# Fitting a minibinder to an acidic hydrolase surface

How does a small protein grip a surface crowded with negative charge? This site, on a hydrolase from Halobacteria (possibly one domain of it), consists mostly of loops where aromatic rings lie among aspartates and glutamates. Carboxylates are costly to pull out of water, so a binder that covers them must offer something in return.

All structures and outcomes here are computed predictions, and none comes from an experiment.

The target sequence: MSVDYDSLAFERLGHASVRIETDDGTVVYVDPWSDVLEGEPGDGDVVFVTHDDFDHYDPDAIEAVAGKDATVAVYEDVDTADLTFDVVDLPYEGEVTVDGIDVRTVPAYNDPGGDHVDDDGEPFHADGEVIGLILDLEGTTVYVPSDTDFLPHHEGIRADVFVPPIGGHFTMDRHEAADFARSVEPELVLPVHYDTFDPIETDPEAFASDVEDAGIRVELF

The starting design, a helical minibinder of 63 residues: GAKERRKELRKILREILKALKENFGVPDRTAWNIYKFYQAHGKAFEELKKLFLEWRRRYGRRR

Here is the predicted structure of the unmutated complex.
Amino acid sequence: MSVDYDSLAFERLGHASVRIETDDGTVVYVDPWSDVLEGEPGDGDVVFVTHDDFDHYDPDAIEAVAGKDATVAVYEDVDTADLTFDVVDLPYEGEVTVDGIDVRTVPAYNDPGGDHVDDDGEPFHADGEVIGLILDLEGTTVYVPSDTDFLPHHEGIRADVFVPPIGGHFTMDRHEAADFARSVEPELVLPVHYDTFDPIETDPEAFASDVEDAGIRVELF
Amino acid sequence: GAKERRKELRKILREILKALKENFGVPDRTAWNIYKFYQAHGKAFEELKKLFLEWRRRYGRRR
């Protein structure tokens, strides 16, 4: 399913995997995962990876989507020894340019005082383990916050398109993600990371209704 | 520190899941559920880790 905004076309491959195509034909993948891919598209010009969880870092998926001259850009804390690509390192918090795409990285983690913790009370995603991505694609900013809670350092972040997880349990639930969307004030919200498995089942129509009440467009893609 | 221990934990769990996929054809969806279960239950993971390391010691070198 594809959603257009400005010169960009967004496709949710499933779960948290997203494909973005620009008007000039540049193809960007974020967190490709074999479980949700069809075949070996081989059309990706840039592949981004936000962290090393099993469902976000998948070397076989990266190889399947990467085109002939693809740039693979990965959070620097991810061990990429099993990749055959030269990797562009993304910092935990900072700005880099990848293949002419301006990228801002944002710390992403679960609130250590919150509910997204293991049976020992440790957060599923600790500080330092995950990045969010703000991509500038043809003048449109796309924010993929990745596996994070809504945290105080997120205040003031703005983007045109916001791609939040909404499944709960390991990440923000749909209520917290709606709060985050209202803070970001985007033109378009594209929810991800839900209904793939029983623990992250949610009500995406209720999420969309909640966010649309604030005047923000939502597309369930 | 704690960050390095968590990273090693994820690496070992990934190795376990790869072995299960290779030897028993475990689908990616099932592997993800196993990963998240043990990520959520560290004590249960320590038991799994002990069994896996013993299994690898006894059988992993044959193939």

Each variant edits the binder and is compared with the parent sequence, the best design up to that point.

## The second helix and the aromatic patch

What happens with Tyr35Gly, in the binder's second helix? The starting design has no reliable bound model, so the tyrosine's contacts are unknown. Predicted affinity rises, and the edit is carried forward. Gly35 only grazes target Phe54. Glycine usually destabilizes helices, so the benefit may come from removing a ring that obstructed the approach.

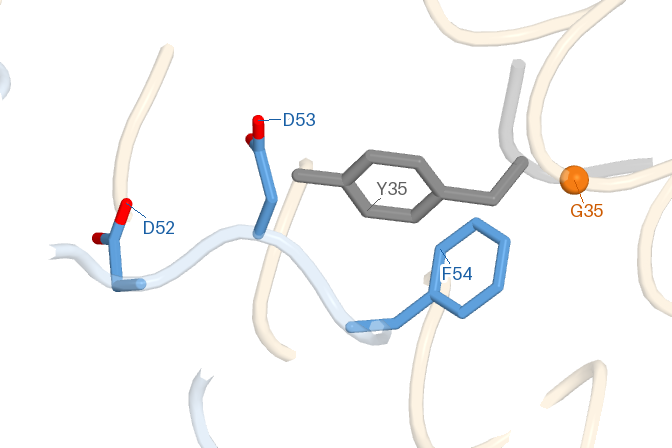
Tyr35Gly near target Asp52, Asp53 and Phe54, with the old side chain in gray, the new residue in orange and target residues in blue. The close-ups each come from a single predicted structure, whose polar contacts are dashed; a bond that most other predictions lack is treated as absent in the text.

How do Asp28Tyr and Lys36His fare together? Binder Asp28 sits near the similarly charged target Asp35, while Lys36 lies against target Phe54, Phe170 and Phe197 and forms a salt bridge with Asp55. The variant ranks worse. Tyr28 rests on target Asp35, and His36 meets target His169, Phe170, Phe197 and Pro199 but leaves Phe54 and Asp55. Either edit could be responsible.

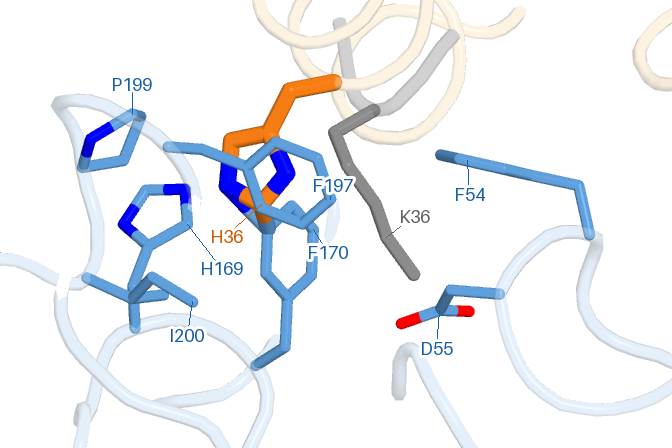
Lys36His among target Phe54, Asp55, His169, Phe170, Phe197 and Pro199.

What about Trp32Phe with Lys36Tyr? Binder Trp32 shares target Phe197 with Lys36, also touches target Trp33, Asp35 and Thr196, and hydrogen bonds to Asp35. Predicted affinity falls. Phe32 keeps those neighbours but has no ring NH to donate the bond, and Tyr36 replaces the salt bridge to target Asp55 with a hydrogen bond. Binder Asn33 and Gln39 also lose contacts, so poorer polar pairing is a plausible cause.

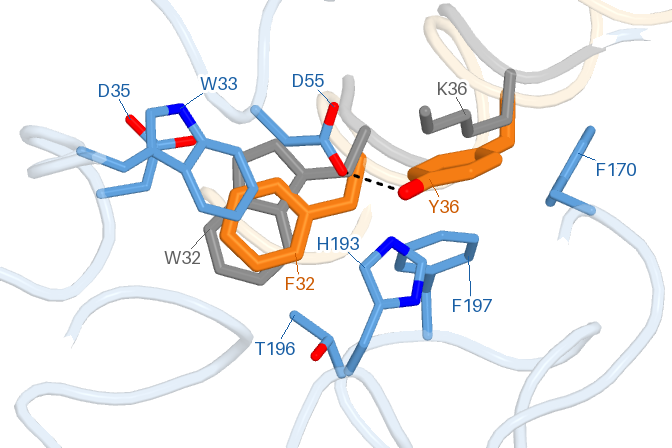
Trp32Phe and Lys36Tyr beside target Trp33, Asp35, Asp55, Phe170 and Phe197.

## The acidic loops around target Phe54

What does Arg10Met do in the first helix, where the arginine forms salt bridges with target Asp52, Asp53 and Glu129? This variant is expected to be a weaker binder. Methionine still touches target Asp52 but cannot balance its charge. Binder Arg6 takes up pairing with target Asp52 and Asp53, apparently without making up the loss.

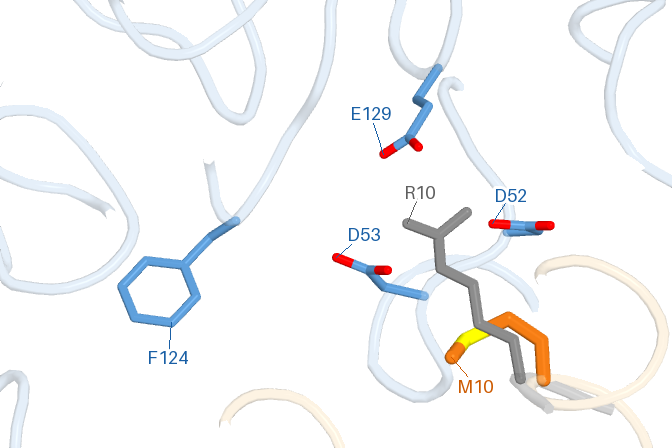
Arg10Met facing target Asp52, Asp53 and Glu129.

How does the site respond to Lys36Arg plus Ala40Leu? Lys36 spans the target's phenylalanines and Asp55, while Ala40 touches target Phe124 and shares a backbone hydrogen bond with target Asp119. Predicted affinity falls sharply. No dependable bound arrangement emerges, leaving no contacts to interpret. Leucine may be too large where the backbones meet, though the arginine could also contribute.

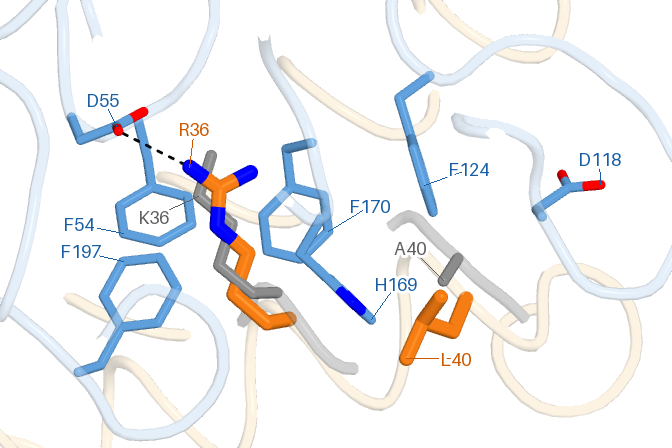
Lys36Arg and Ala40Leu with target Phe54, Asp55, Phe124, Phe170 and Phe197.

What follows from Leu17Val, which shortens a first-helix side chain resting on target Phe54? Predicted affinity increases, and this becomes the parent sequence. Val17 still touches the ring, and binder Arg14 now settles against it too. The smaller residue may let the helix fit more closely there.

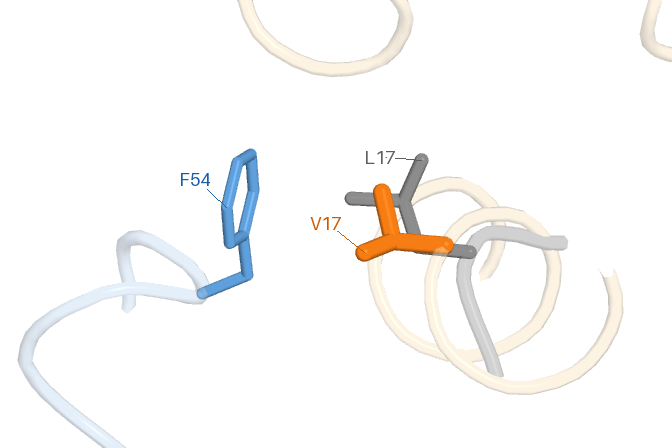
Leu17Val next to target Phe54.

## Helix ends and the central face

What is the effect of two prolines, Asp28Pro and Gly42Pro? Asp28 still lies near target Asp35, and Gly42, in the third helix, has no lasting partner. The variant outperforms the parent sequence in silico, and both edits are kept. Pro28 just brushes target Asp35 and Pro42 leans on target Asp118, although binder Glu22 now sits near the like charge of target Asp60. Relief of repulsion at position 28, new packing and a stiffer backbone could each help, but this variant cannot separate them.

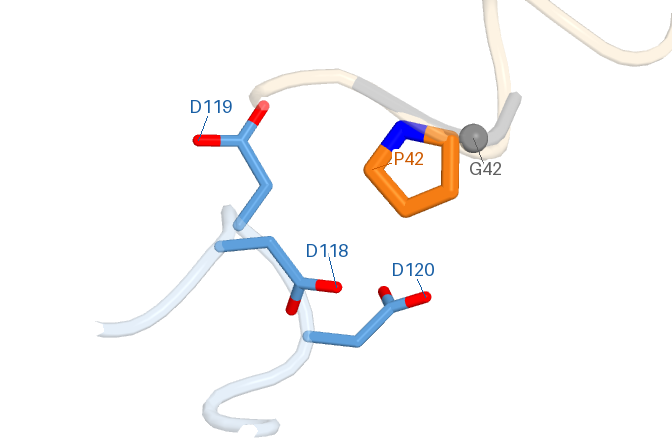
Gly42Pro beside target Asp118, Asp119 and Asp120.

What if Trp32Phe is paired with Lys36Arg? Both original residues lie on the aromatic patch, with Trp32 bonded to target Asp35 and Lys36 paired with target Asp55. Predicted affinity decreases. Arg36 reproduces the lysine's contacts, whereas Phe32 leaves target Asp35 for Phe54 and Asp55. Binder Arg29 and Asn33 also lose hydrogen bonds to the target backbone. Suspicion falls on the missing tryptophan, although that edit is not tested alone.

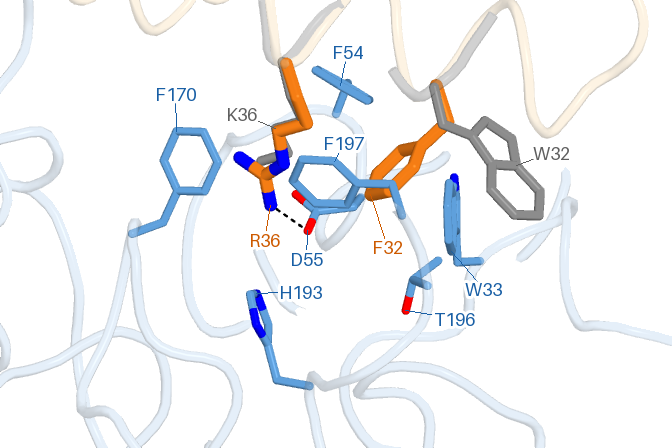
Trp32Phe and Lys36Arg among target Trp33, Phe54, Asp55, Phe170 and Phe197.

How does Arg14Val compare, given that the arginine lies along target Phe54 and Tyr57 and pairs with Asp82? It ranks worse. Of those partners, valine retains only Phe54, probably because it lacks the length and charge to engage the others.

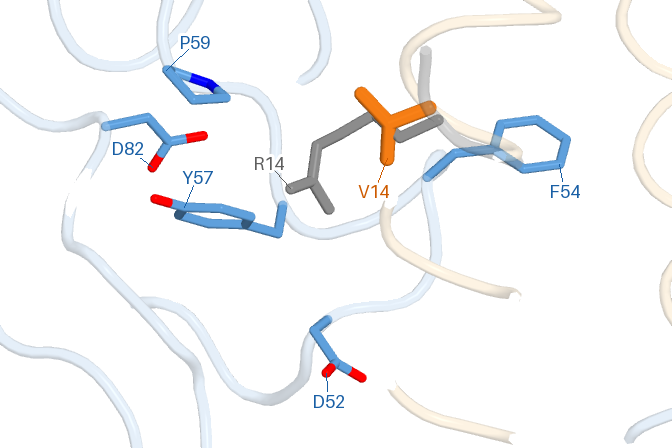
Arg14Val near target Phe54, Tyr57 and Asp82.

What does Lys36Ala do on its own, removing the chain that runs past the target's phenylalanines to Asp55? Predicted affinity is essentially unchanged, and the parent sequence stays. Ala36 still touches target Phe170 and Phe197, and binder Gln39 gains contact with Phe170. The salt bridge therefore looks dispensable, and its loss alone is unlikely to explain the earlier paired edits.

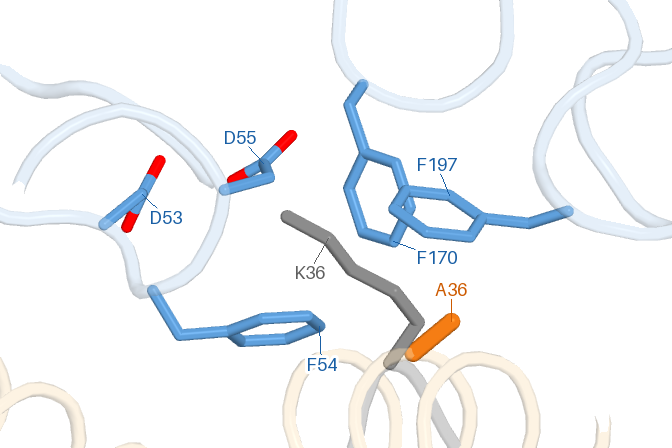
Lys36Ala with target Phe54, Asp55, Phe170 and Phe197.

## Charges along the first helix

Does the kind of positive group matter in Lys18Arg, where the lysine pairs with target Asp60? The variant ranks about the same and is not adopted. Arginine makes the same salt bridge, suggesting that either cation serves.

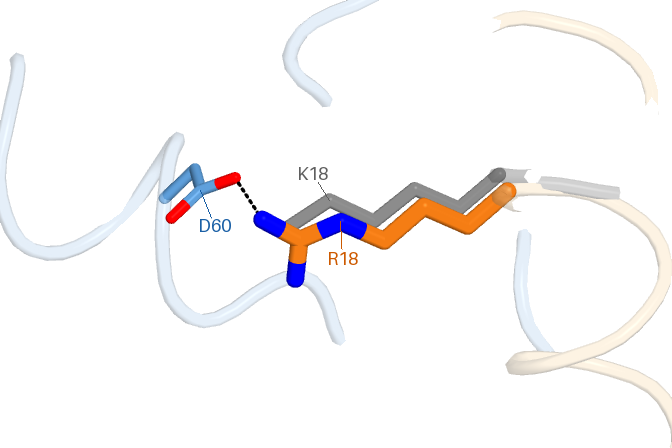
Lys18Arg opposite target Asp60.

And Lys3Asn, which removes a charge paired with target Asp77? Predicted affinity holds steady, and Lys3 stays. Asn3 makes no persistent contact with the target. Binder Lys7 also pairs with that aspartate in the parent sequence, which may cushion the loss.

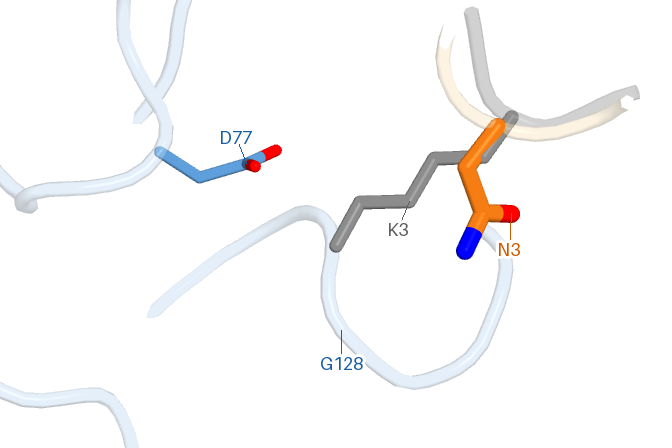
Lys3Asn near target Asp77 and Gly128.

What happens when Arg14Glu reverses the charge beside target Phe54, Tyr57 and Asp82? The result is expected to be a much weaker binder. Glu14 still touches Phe54 but brings a negative charge close to Asp82, and binder Arg6 loses its hydrogen bonds to the backbone of target Pro123 and Phe124. Turning attraction into repulsion likely explains why this costs more than valine.

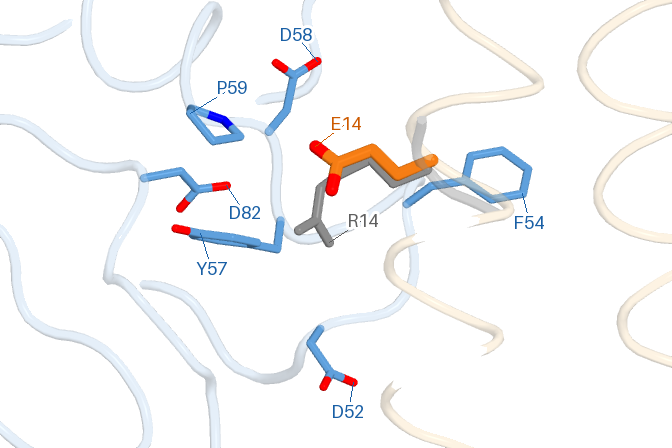
Arg14Glu among target Phe54, Tyr57, Asp58 and Asp82.

How do Arg14Tyr and Arg29Leu perform together? Arg14 reaches target Asp82, while Arg29, on the second helix, pairs with target Asp198 and Glu201 and hydrogen bonds to the backbone of Asp195 and Thr196. The variant underperforms in silico by a wide margin. Tyr14 lies against target Phe54, Asp58 and Pro59, Leu29 scarcely reaches target Thr196, and binder Trp32 loses hold of target Asp35. Losing salt bridges on both helices is the likely cause, though each edit's share is unknown.

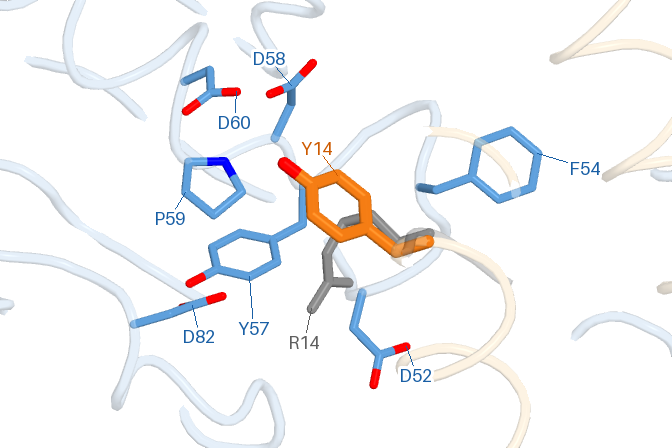
Arg14Tyr with target Phe54, Tyr57, Asp58, Pro59 and Asp82.

## Nonpolar contacts at the centre and rim

What does Lys36Val make of the lysine's place between the target's phenylalanines and Asp55? It ranks level with the parent sequence, which is retained. Val36 touches target Phe54, Phe170, Phe197 and Pro199 without a salt bridge. As with alanine, nonpolar contact appears sufficient here.

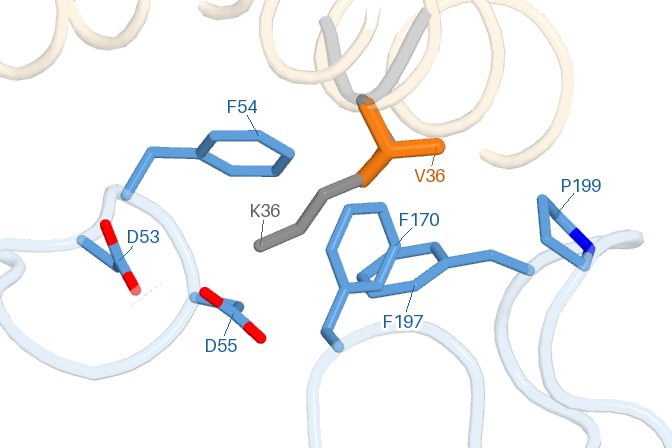
Lys36Val beside target Phe54, Asp55, Phe170, Phe197 and Pro199.

What comes of Val17Ile with Ile34Leu? Val17 touches target Phe54, while Ile34 has no regular contact across the interface. Predicted affinity stays about the same, and neither edit is kept. Ile17 meets the same ring and Leu34 finds no partner, so these conservative edits seem to preserve the fit.

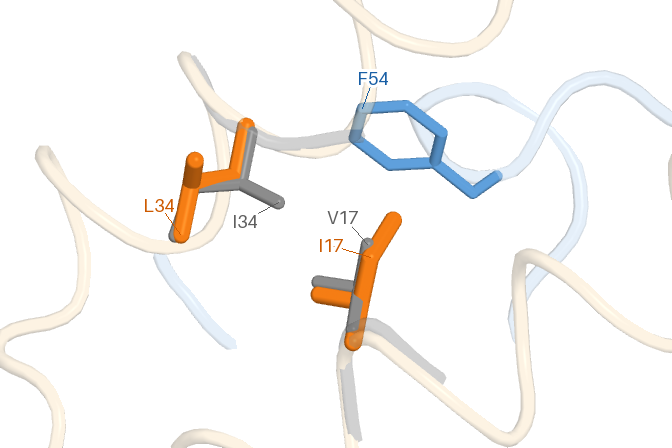
Val17Ile and Ile34Leu, shown with target Phe54.

How does Pro42Leu affect the third helix, where proline rests on target Asp118? Predicted affinity falls. Despite its size, leucine makes no sustained contact with the target. This suggests that proline contributes in its own right, through packing, backbone shape or both.

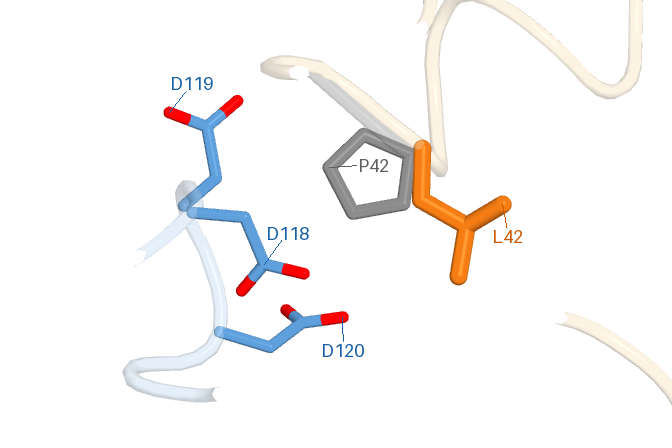
Pro42Leu near target Asp118, Asp119 and Asp120.

## The whole interface

The best design carries Leu17Val, Asp28Pro, Tyr35Gly and Gly42Pro. It ranks far better than the start, and its interface is predicted with confidence.

Its sequence: GAKERRKELRKILREIVKALKENFGVPPRTAWNIGKFYQAHPKAFEELKKLFLEWRRRYGRRR

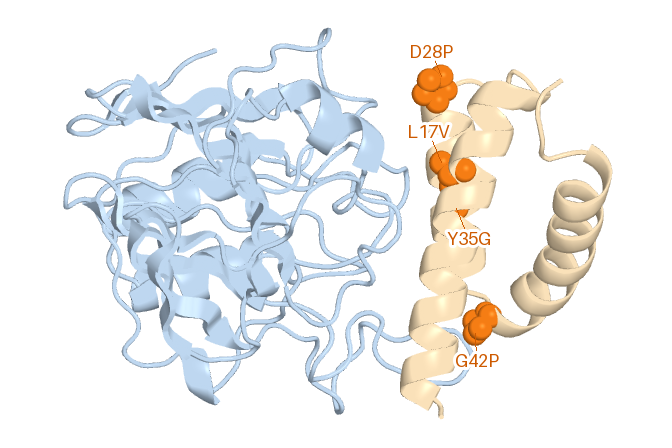
The final complex, with the target in pale blue, the binder in pale orange and side chains that differ from the start as orange spheres.

The predictions favor long, positive side chains that reach particular target carboxylates. Binder Arg10, facing target Asp52, Asp53 and Glu129, and binder Arg14, crossing target Phe54 and Tyr57 to Asp82, have the clearest support. Binder Arg29 and Trp32, whose ring combines packing with a hydrogen bond, also look valuable, though that evidence comes from paired edits. Some salt bridges matter less: binder position 3 tolerates asparagine, and position 36 accepts alanine or valine. Position 18 takes lysine or arginine.

Near target Phe54, the predictions favor glycine at binder position 35 and a beta-branched valine or isoleucine at 17. They also favor proline at 42, while proline at 28 is supported only alongside it. The edits to avoid are those that neutralize Arg10 or Arg14 and, especially, put an acid at position 14. Bulk at position 40, where the two backbones meet, also deserves caution, although it is tested only with a second edit.